Scientist: The binder covers a surface of helices and neighbouring loops on the target, a PH domain-containing protein from Planctomycetia.

The target sequence is: MQQTLSSRDDFEYWLSNMDDVLESFLAGQPEEIRRRLDFSGPSLDVVESIILRIYPDTDSMLEASQSQSVNALSCYVGETFRKTLGGKWDIRLDDPKFAFAGLPILVGGLNQAAPRCPLTLTTATADRRTGNYLRTILENAARK

The starting minibinder, 63 residues long, is: MKIEDIESDEEIAELFLEWLKKNGLKEDAAIFEEEMEYPISYKFMHIIFGELFVKFVEEEESQ

The two are predicted to dock like this:
Amino acid sequence: MQQTLSSRDDFEYWLSNMDDVLESFLAGQPEEIRRRLDFSGPSLDVVESIILRIYPDTDSMLEASQSQSVNALSCYVGETFRKTLGGKWDIRLDDPKFAFAGLPILVGGLNQAAPRCPLTLTTATADRRTGNYLRTILENAARK
Amino acid sequence: MKIEDIESDEEIAELFLEWLKKNGLKEDAAIFEEEMEYPISYKFMHIIFGELFVKFVEEEESQ
Repeated sequence: MQQTLSSRDDFEYWLSNMDDVLESFLAGQPEEIRRRLDFSGPSLDVVESIILRIYPDTDSMLEASQSQSVNALSCYVGETFRKTLGGKWDIRLDDPKFAFAGLPILVGGLNQAAPRCPLTLTTATADRRTGNYLRTILENAARK
Repeated sequence: MKIEDIESDEEIAELFLEWLKKNGLKEDAAIFEEEMEYPISYKFMHIIFGELFVKFVEEEESQ
């Protein structure tokens, strides 16, 4: 199970730190990789290759020691989706029957029938292991 | 019936989708239906849907 936030204040703090998280994530990449991480659809193949290199499966991503790395990856994925498809970050806290309750989600974007959860997209990458999972989802959503 | 006795994760996924619809969980059903466009594993369903998937399993095994 993925770690959830328990209040709107926690979500607002998480959101307020996102730029610092992303800056630190990009600064930690080799220059060749960092230049390719431009928040474009094609850059999702780059971040997916990073995920697949580090994590053999979803269980490895869910280890407590990986929470900062996984959060940074999910922020990159989510911002790429938001910049491409529109919408905004939000959280739904008081719905025990919602799959993404307590997780940051994207709402109101293009062709969006249901909220998207960047953390879940990120961890699903390690299960699916196609090499182009994230970009394919983005492109399918962008197509009308 | 025991969910673990079902040989195909795809059969389990179809049952889970129908369970979501039957319980009026339209938004979760829409989320899951999009994921079913890609190969689905038991672990994926458990990790992504968490407690909701556990409830599905418990209800199916109680019948």

Colleague: Every structure and binding outcome we discuss is a computational prediction, not a measurement.

Scientist: How would you characterise the first trial, Leu52Glu in the binder's fourth helix?

Colleague: Unfavourable: predicted binding suffers. Leu52 rests against the target's Lys97. Glutamate might seem a natural partner for lysine, but the variant cannot be placed reliably, so nothing supports that pairing.

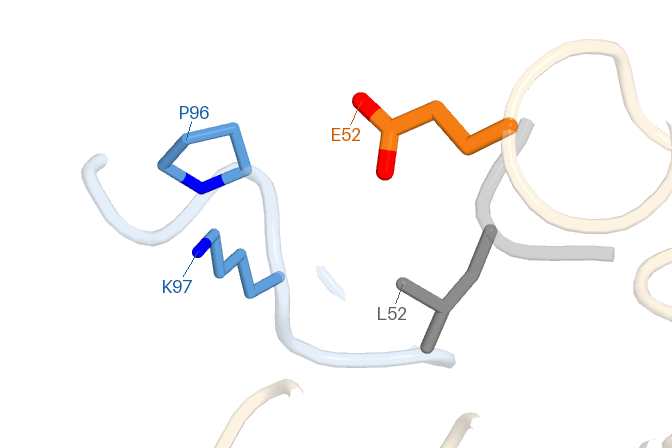
Leu52Glu laid onto the earlier pose near target Pro96 and Lys97, with the old side chain gray, the new one orange and target residues blue. These views use one predicted model apiece and draw its polar contacts as dashes; only those that persist from model to model count as bonds in the text.

Scientist: What is the net effect of Phe49Val, in helix 3?

Colleague: A net loss in predicted binding. Phe49 covers the target's Ala99, and valine may be too short to reach it, though the variant's position is uncertain.

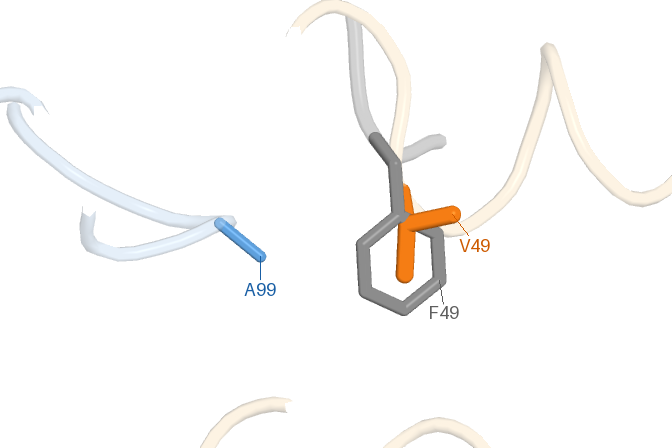
Phe49Val beside target Ala99.

Scientist: How does Phe44Lys, in the same helix, compare with the running best?

Colleague: It probably underperforms. Phe44 lies against the target's Ala124 and Arg128. No dependable arrangement emerges with lysine, perhaps because it replaces a nonpolar ring with positive charge near an arginine.

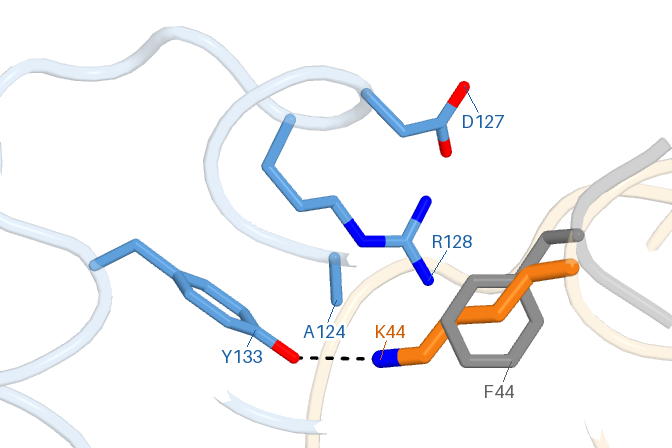
Phe44Lys with target Ala124, Asp127, Arg128 and Tyr133.

Scientist: What effect does Ile31Ser have, in helix 2?

Colleague: Neutral: predicted binding is about the same, so the starting design stays. Serine keeps isoleucine's contact with target Phe100 but loses Ala114. New contacts elsewhere, with target Ala99, Ala113 and Asn140, may compensate.

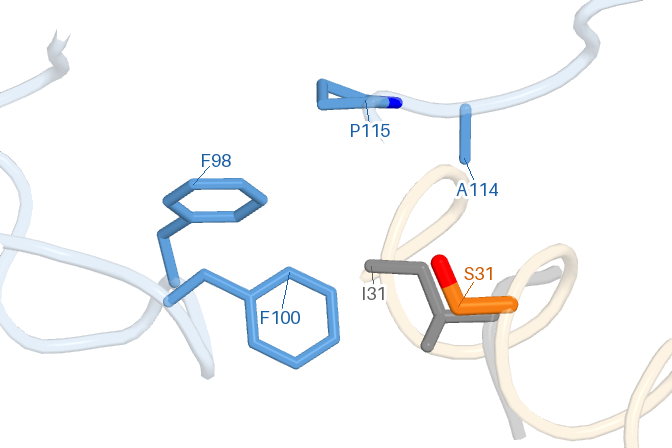
Ile31Ser with target Phe98, Phe100, Ala114 and Pro115.

Scientist: What is the net result of Asp28Asn, also in helix 2?

Colleague: A predicted gain, making this the running best. Aspartate touches target Phe98 and hydrogen-bonds to the backbone of Ala99, whereas asparagine bonds to the backbones of both Lys97 and Ala99. Its amide can donate as well as accept hydrogen bonds, which may suit this loop. Among other shifts, binder Glu37 gains a salt bridge to target Lys144, while binder Leu52 leaves Lys97.

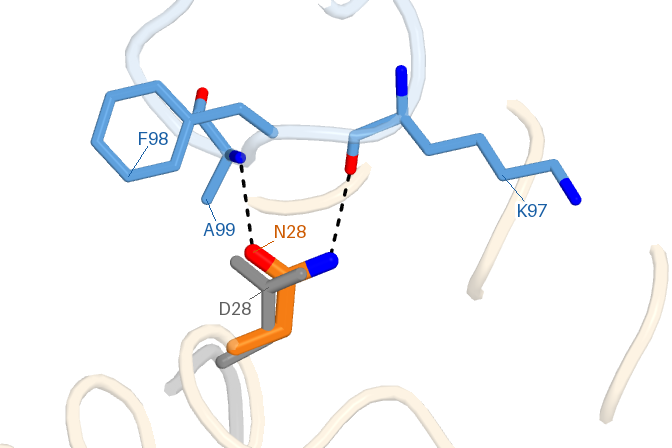
Asp28Asn with target Lys97, Phe98 and Ala99.

Scientist: How does Asn28Gln with Ile48Asn compare with that?

Colleague: It is expected to underperform badly, with no clear placement. Glutamine may be too long for Asn28's backbone bonds, and asparagine makes Ile48's nonpolar contact with target Thr120 polar. Either substitution could be responsible.

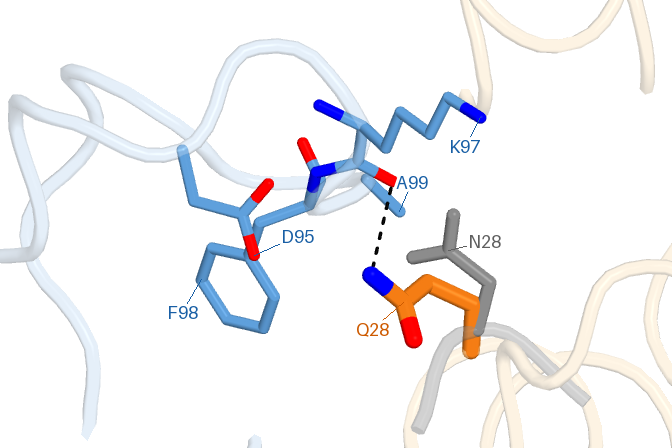
Asn28Gln with target Asp95, Lys97, Phe98 and Ala99.

Scientist: How would you describe Ile40Arg, in the loop before helix 3?

Colleague: Unfavourable: modelled binding weakens. Isoleucine only grazes target Arg128, and arginine adds a hydrogen bond to target Tyr133. However, binder Glu35 loses its salt bridge and backbone hydrogen bond to Arg128, and Glu37 its bridge to Lys144. Those losses plausibly outweigh the new bond.

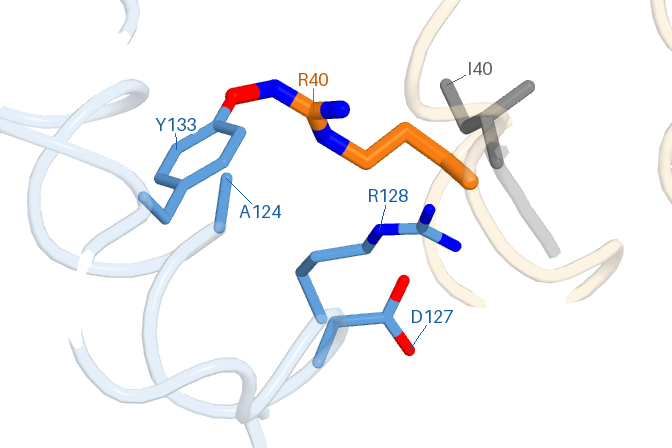
Ile40Arg with target Ala124, Asp127, Arg128 and Tyr133.

Scientist: What is the net effect of neighbouring Ser41Tyr?

Colleague: A large predicted loss. Serine hydrogen-bonds to target Asp127. Tyrosine also has a hydroxyl, but carries it on a bulky ring that may not fit; its contacts cannot be assigned reliably.

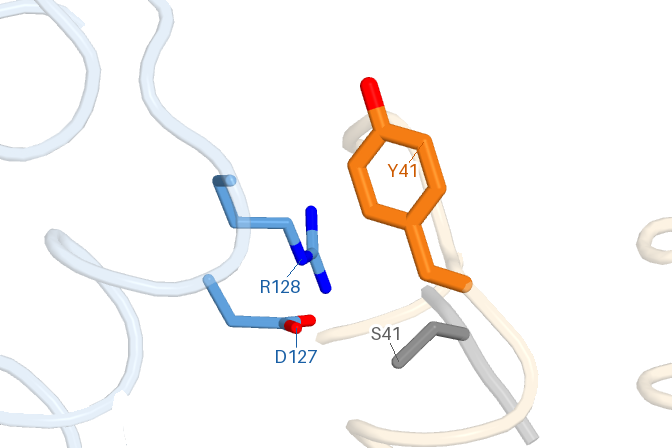
Ser41Tyr beside target Asp127 and Arg128.

Scientist: How does Leu25Val with Glu27Phe fare?

Colleague: It probably falls far below the running best. Leu25 only brushes target Lys97, while Glu27 forms a salt bridge with target Arg92 and leans on Phe98 and Pro115. Losing that bridge is a plausible cause, but the variant's placement is unresolved and neither substitution is isolated.

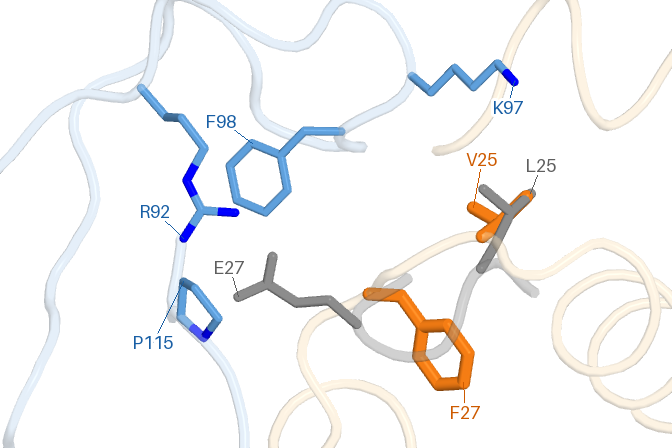
Glu27Phe and Leu25Val laid onto the earlier pose, with target Arg92, Lys97, Phe98 and Pro115.

Scientist: And the effect of Glu27Gly alone?

Colleague: Strongly unfavourable in the prediction, which finds no convincing complex. Glycine removes the side chain that meets Arg92, Phe98 and Pro115, and may also loosen helix 2.

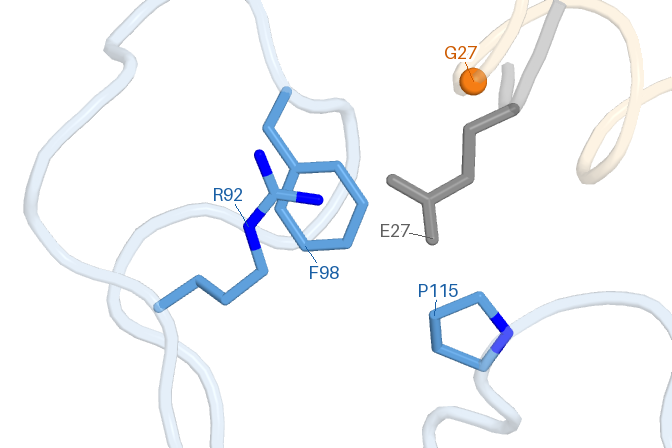
Glu27Gly with target Arg92, Phe98 and Pro115.

Scientist: What does Phe44Met do on balance?

Colleague: It brings a net gain in predicted binding and is carried forward. Methionine keeps the ring's contacts with target Thr123, Ala124 and Asp127 but gives up Thr58, while binder Leu52 returns to Lys97. A flexible nonpolar chain may fit this helical surface more easily, though the contacts alone do not establish why.

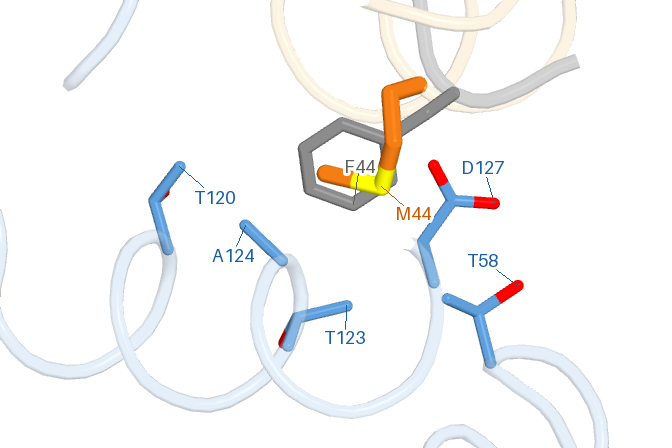
Phe44Met with target Thr58, Thr120, Thr123, Ala124 and Asp127.

Scientist: How does Asn28Lys compare with this new running best?

Colleague: It probably underperforms by a wide margin, and has no well-defined position on the target. Lysine is likely unable to reproduce the short amide's bonds to the Lys97 and Ala99 backbone.

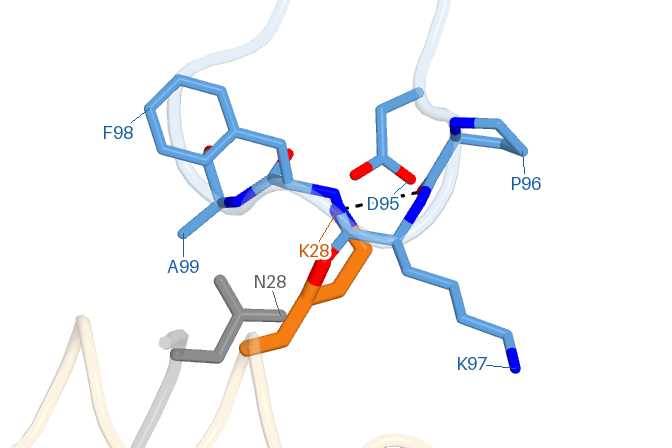
Asn28Lys beside target residues Asp95 to Ala99.

Scientist: How would you characterise Asn28Arg?

Colleague: Very unfavourable: predicted binding suffers greatly, again without a trustworthy arrangement. Arginine is rich in hydrogen-bond donors, but its length and charge may not suit the backbone site that asparagine occupies.

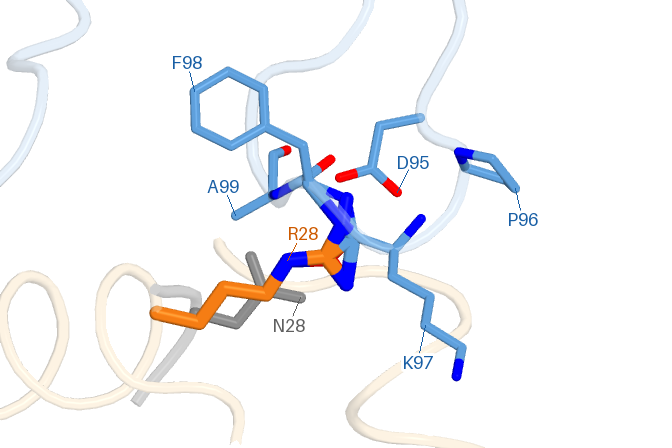
Asn28Arg beside target residues Asp95 to Ala99.

Scientist: What is the net effect of Glu37Arg, in helix 2?

Colleague: Essentially none is predicted, so glutamate stays. Its salt bridge with target Lys144 gives way to neighbouring positive charges, and binder Tyr38 loses contact with target Arg128. Those changes would suggest a penalty, so the bridge may contribute little.

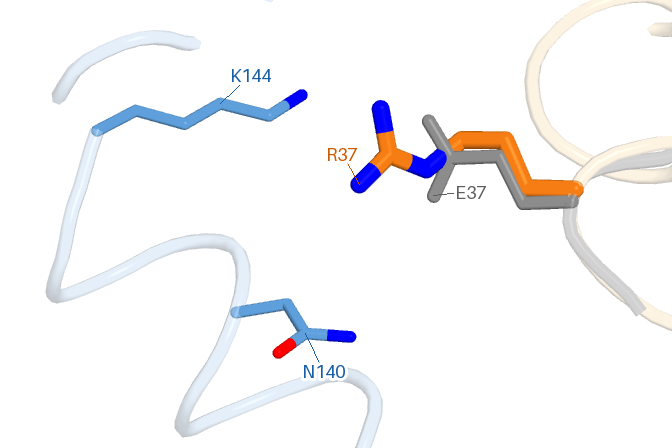
Glu37Arg near target Asn140 and Lys144.

Scientist: How do Phe32Leu and Leu52Asn perform together?

Colleague: The pair probably outperforms the running best, and both are kept. Position 32 has no steady target contact before or after. At 52, packing against target Lys97 becomes a hydrogen bond to its backbone. That bond may help, but so might a change within the binder at 32, so neither gets sole credit.

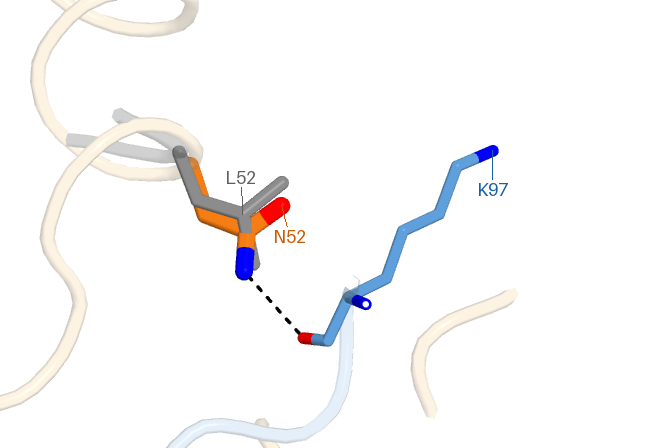
Leu52Asn beside target Lys97.

Scientist: What effect does Asn28Tyr have on that design?

Colleague: A severely unfavourable one on predicted binding. Asn28 nestles against target Ala99 while bonding to the loop's backbone. A large ring probably cannot do the same, although where this variant sits is unclear.

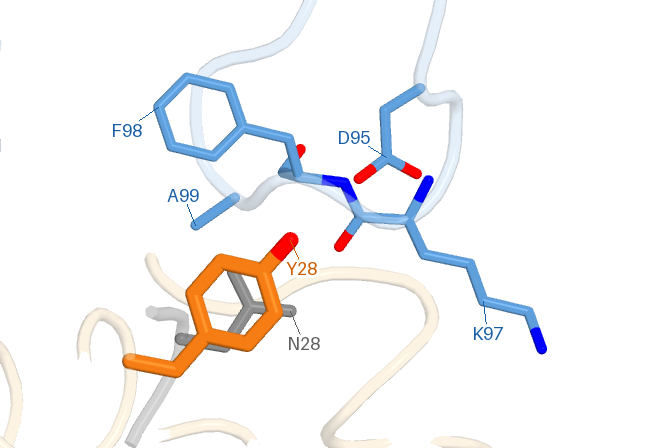
Asn28Tyr with target Asp95, Lys97, Phe98 and Ala99.

Scientist: What is the net result of Asn28Gln with Met44Gln?

Colleague: A large loss in modelled binding, with no reliable docking. One substitution lengthens the backbone-binding amide, and the other puts a polar group where methionine meets target Thr123, Ala124 and Asp127. Their effects cannot be separated.

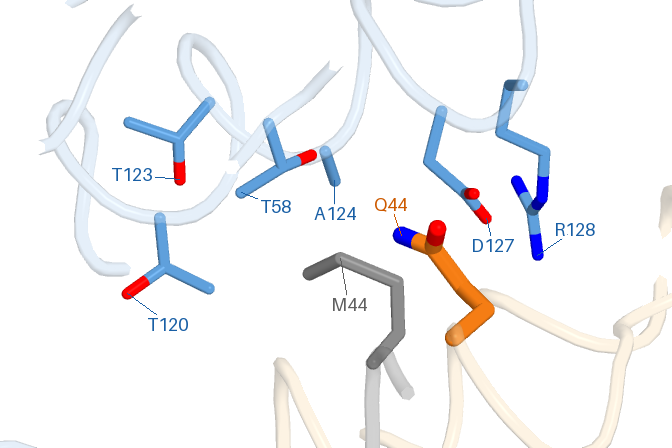
Met44Gln with target Thr58, Thr120, Thr123, Ala124, Asp127 and Arg128.

Scientist: How does Glu34Trp, in helix 2, compare?

Colleague: It probably matches the running best, and is not kept. Glutamate only skims target Ala113, Ala114, Arg116 and Lys144, whereas tryptophan lies against Arg116, Leu121 and Ile137. The contacts do not explain why that closer packing brings no predicted benefit.

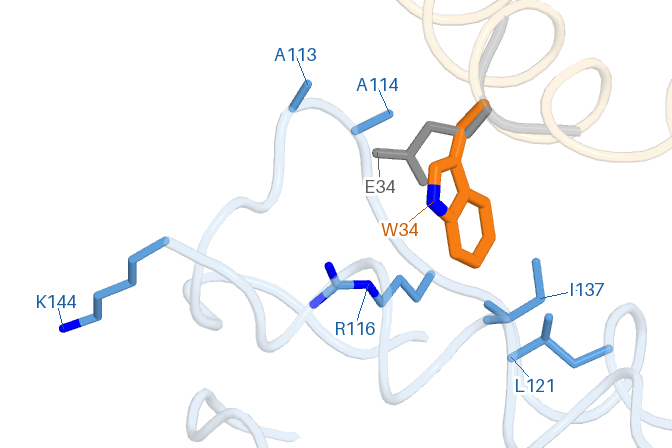
Glu34Trp with target Ala113, Ala114, Arg116, Leu121, Ile137 and Lys144.

Scientist: Which design ranks best overall?

Colleague: The one carrying Asp28Asn, Phe32Leu, Phe44Met and Leu52Asn. It is predicted to bind far better than the starting design, with a confidently modelled interface.

Its sequence is: MKIEDIESDEEIAELFLEWLKKNGLKENAAILEEEMEYPISYKMMHIIFGENFVKFVEEEESQ

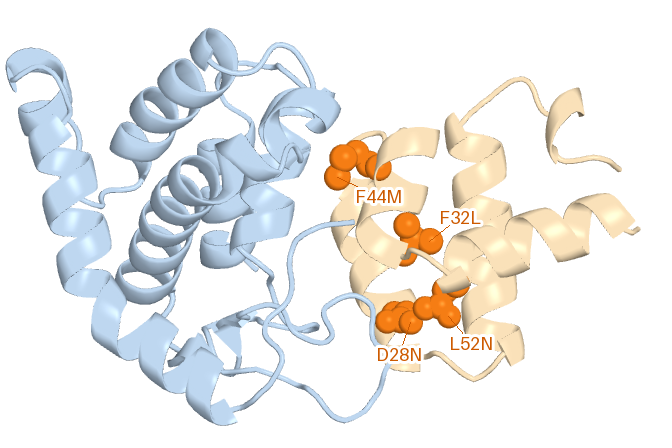
The whole final complex, with the target pale blue, the binder pale orange and side chains that differ from the start as orange spheres.

Scientist: So what does this target want from a binder?

Colleague: At the target's Lys97 to Phe100 loop, the predictions favour short, neutral amides that bond to backbone: the binder's Asn28 and possibly Asn52, whose gain comes together with Leu32. Around them, they favour Glu27 facing target Arg92, and the large nonpolar Phe49 over Ala99.

Along the target's helices, they favour flexible, nonpolar Met44 against Thr123 and Ala124, and small, polar Ser41 beside Asp127. Binder Glu35's bonds to target Arg128 and binder Ile48's packing against Thr120 also look worth preserving, though that evidence is less direct.

They disfavour long or bulky side chains at binder position 28, glycine at 27, arginine at 40, tyrosine at 41, lysine at 44, valine at 49 and glutamate at 52. Positions 31, 34 and 37 tolerate the substitutions tried, and an added contact alone is no assurance of better predicted binding.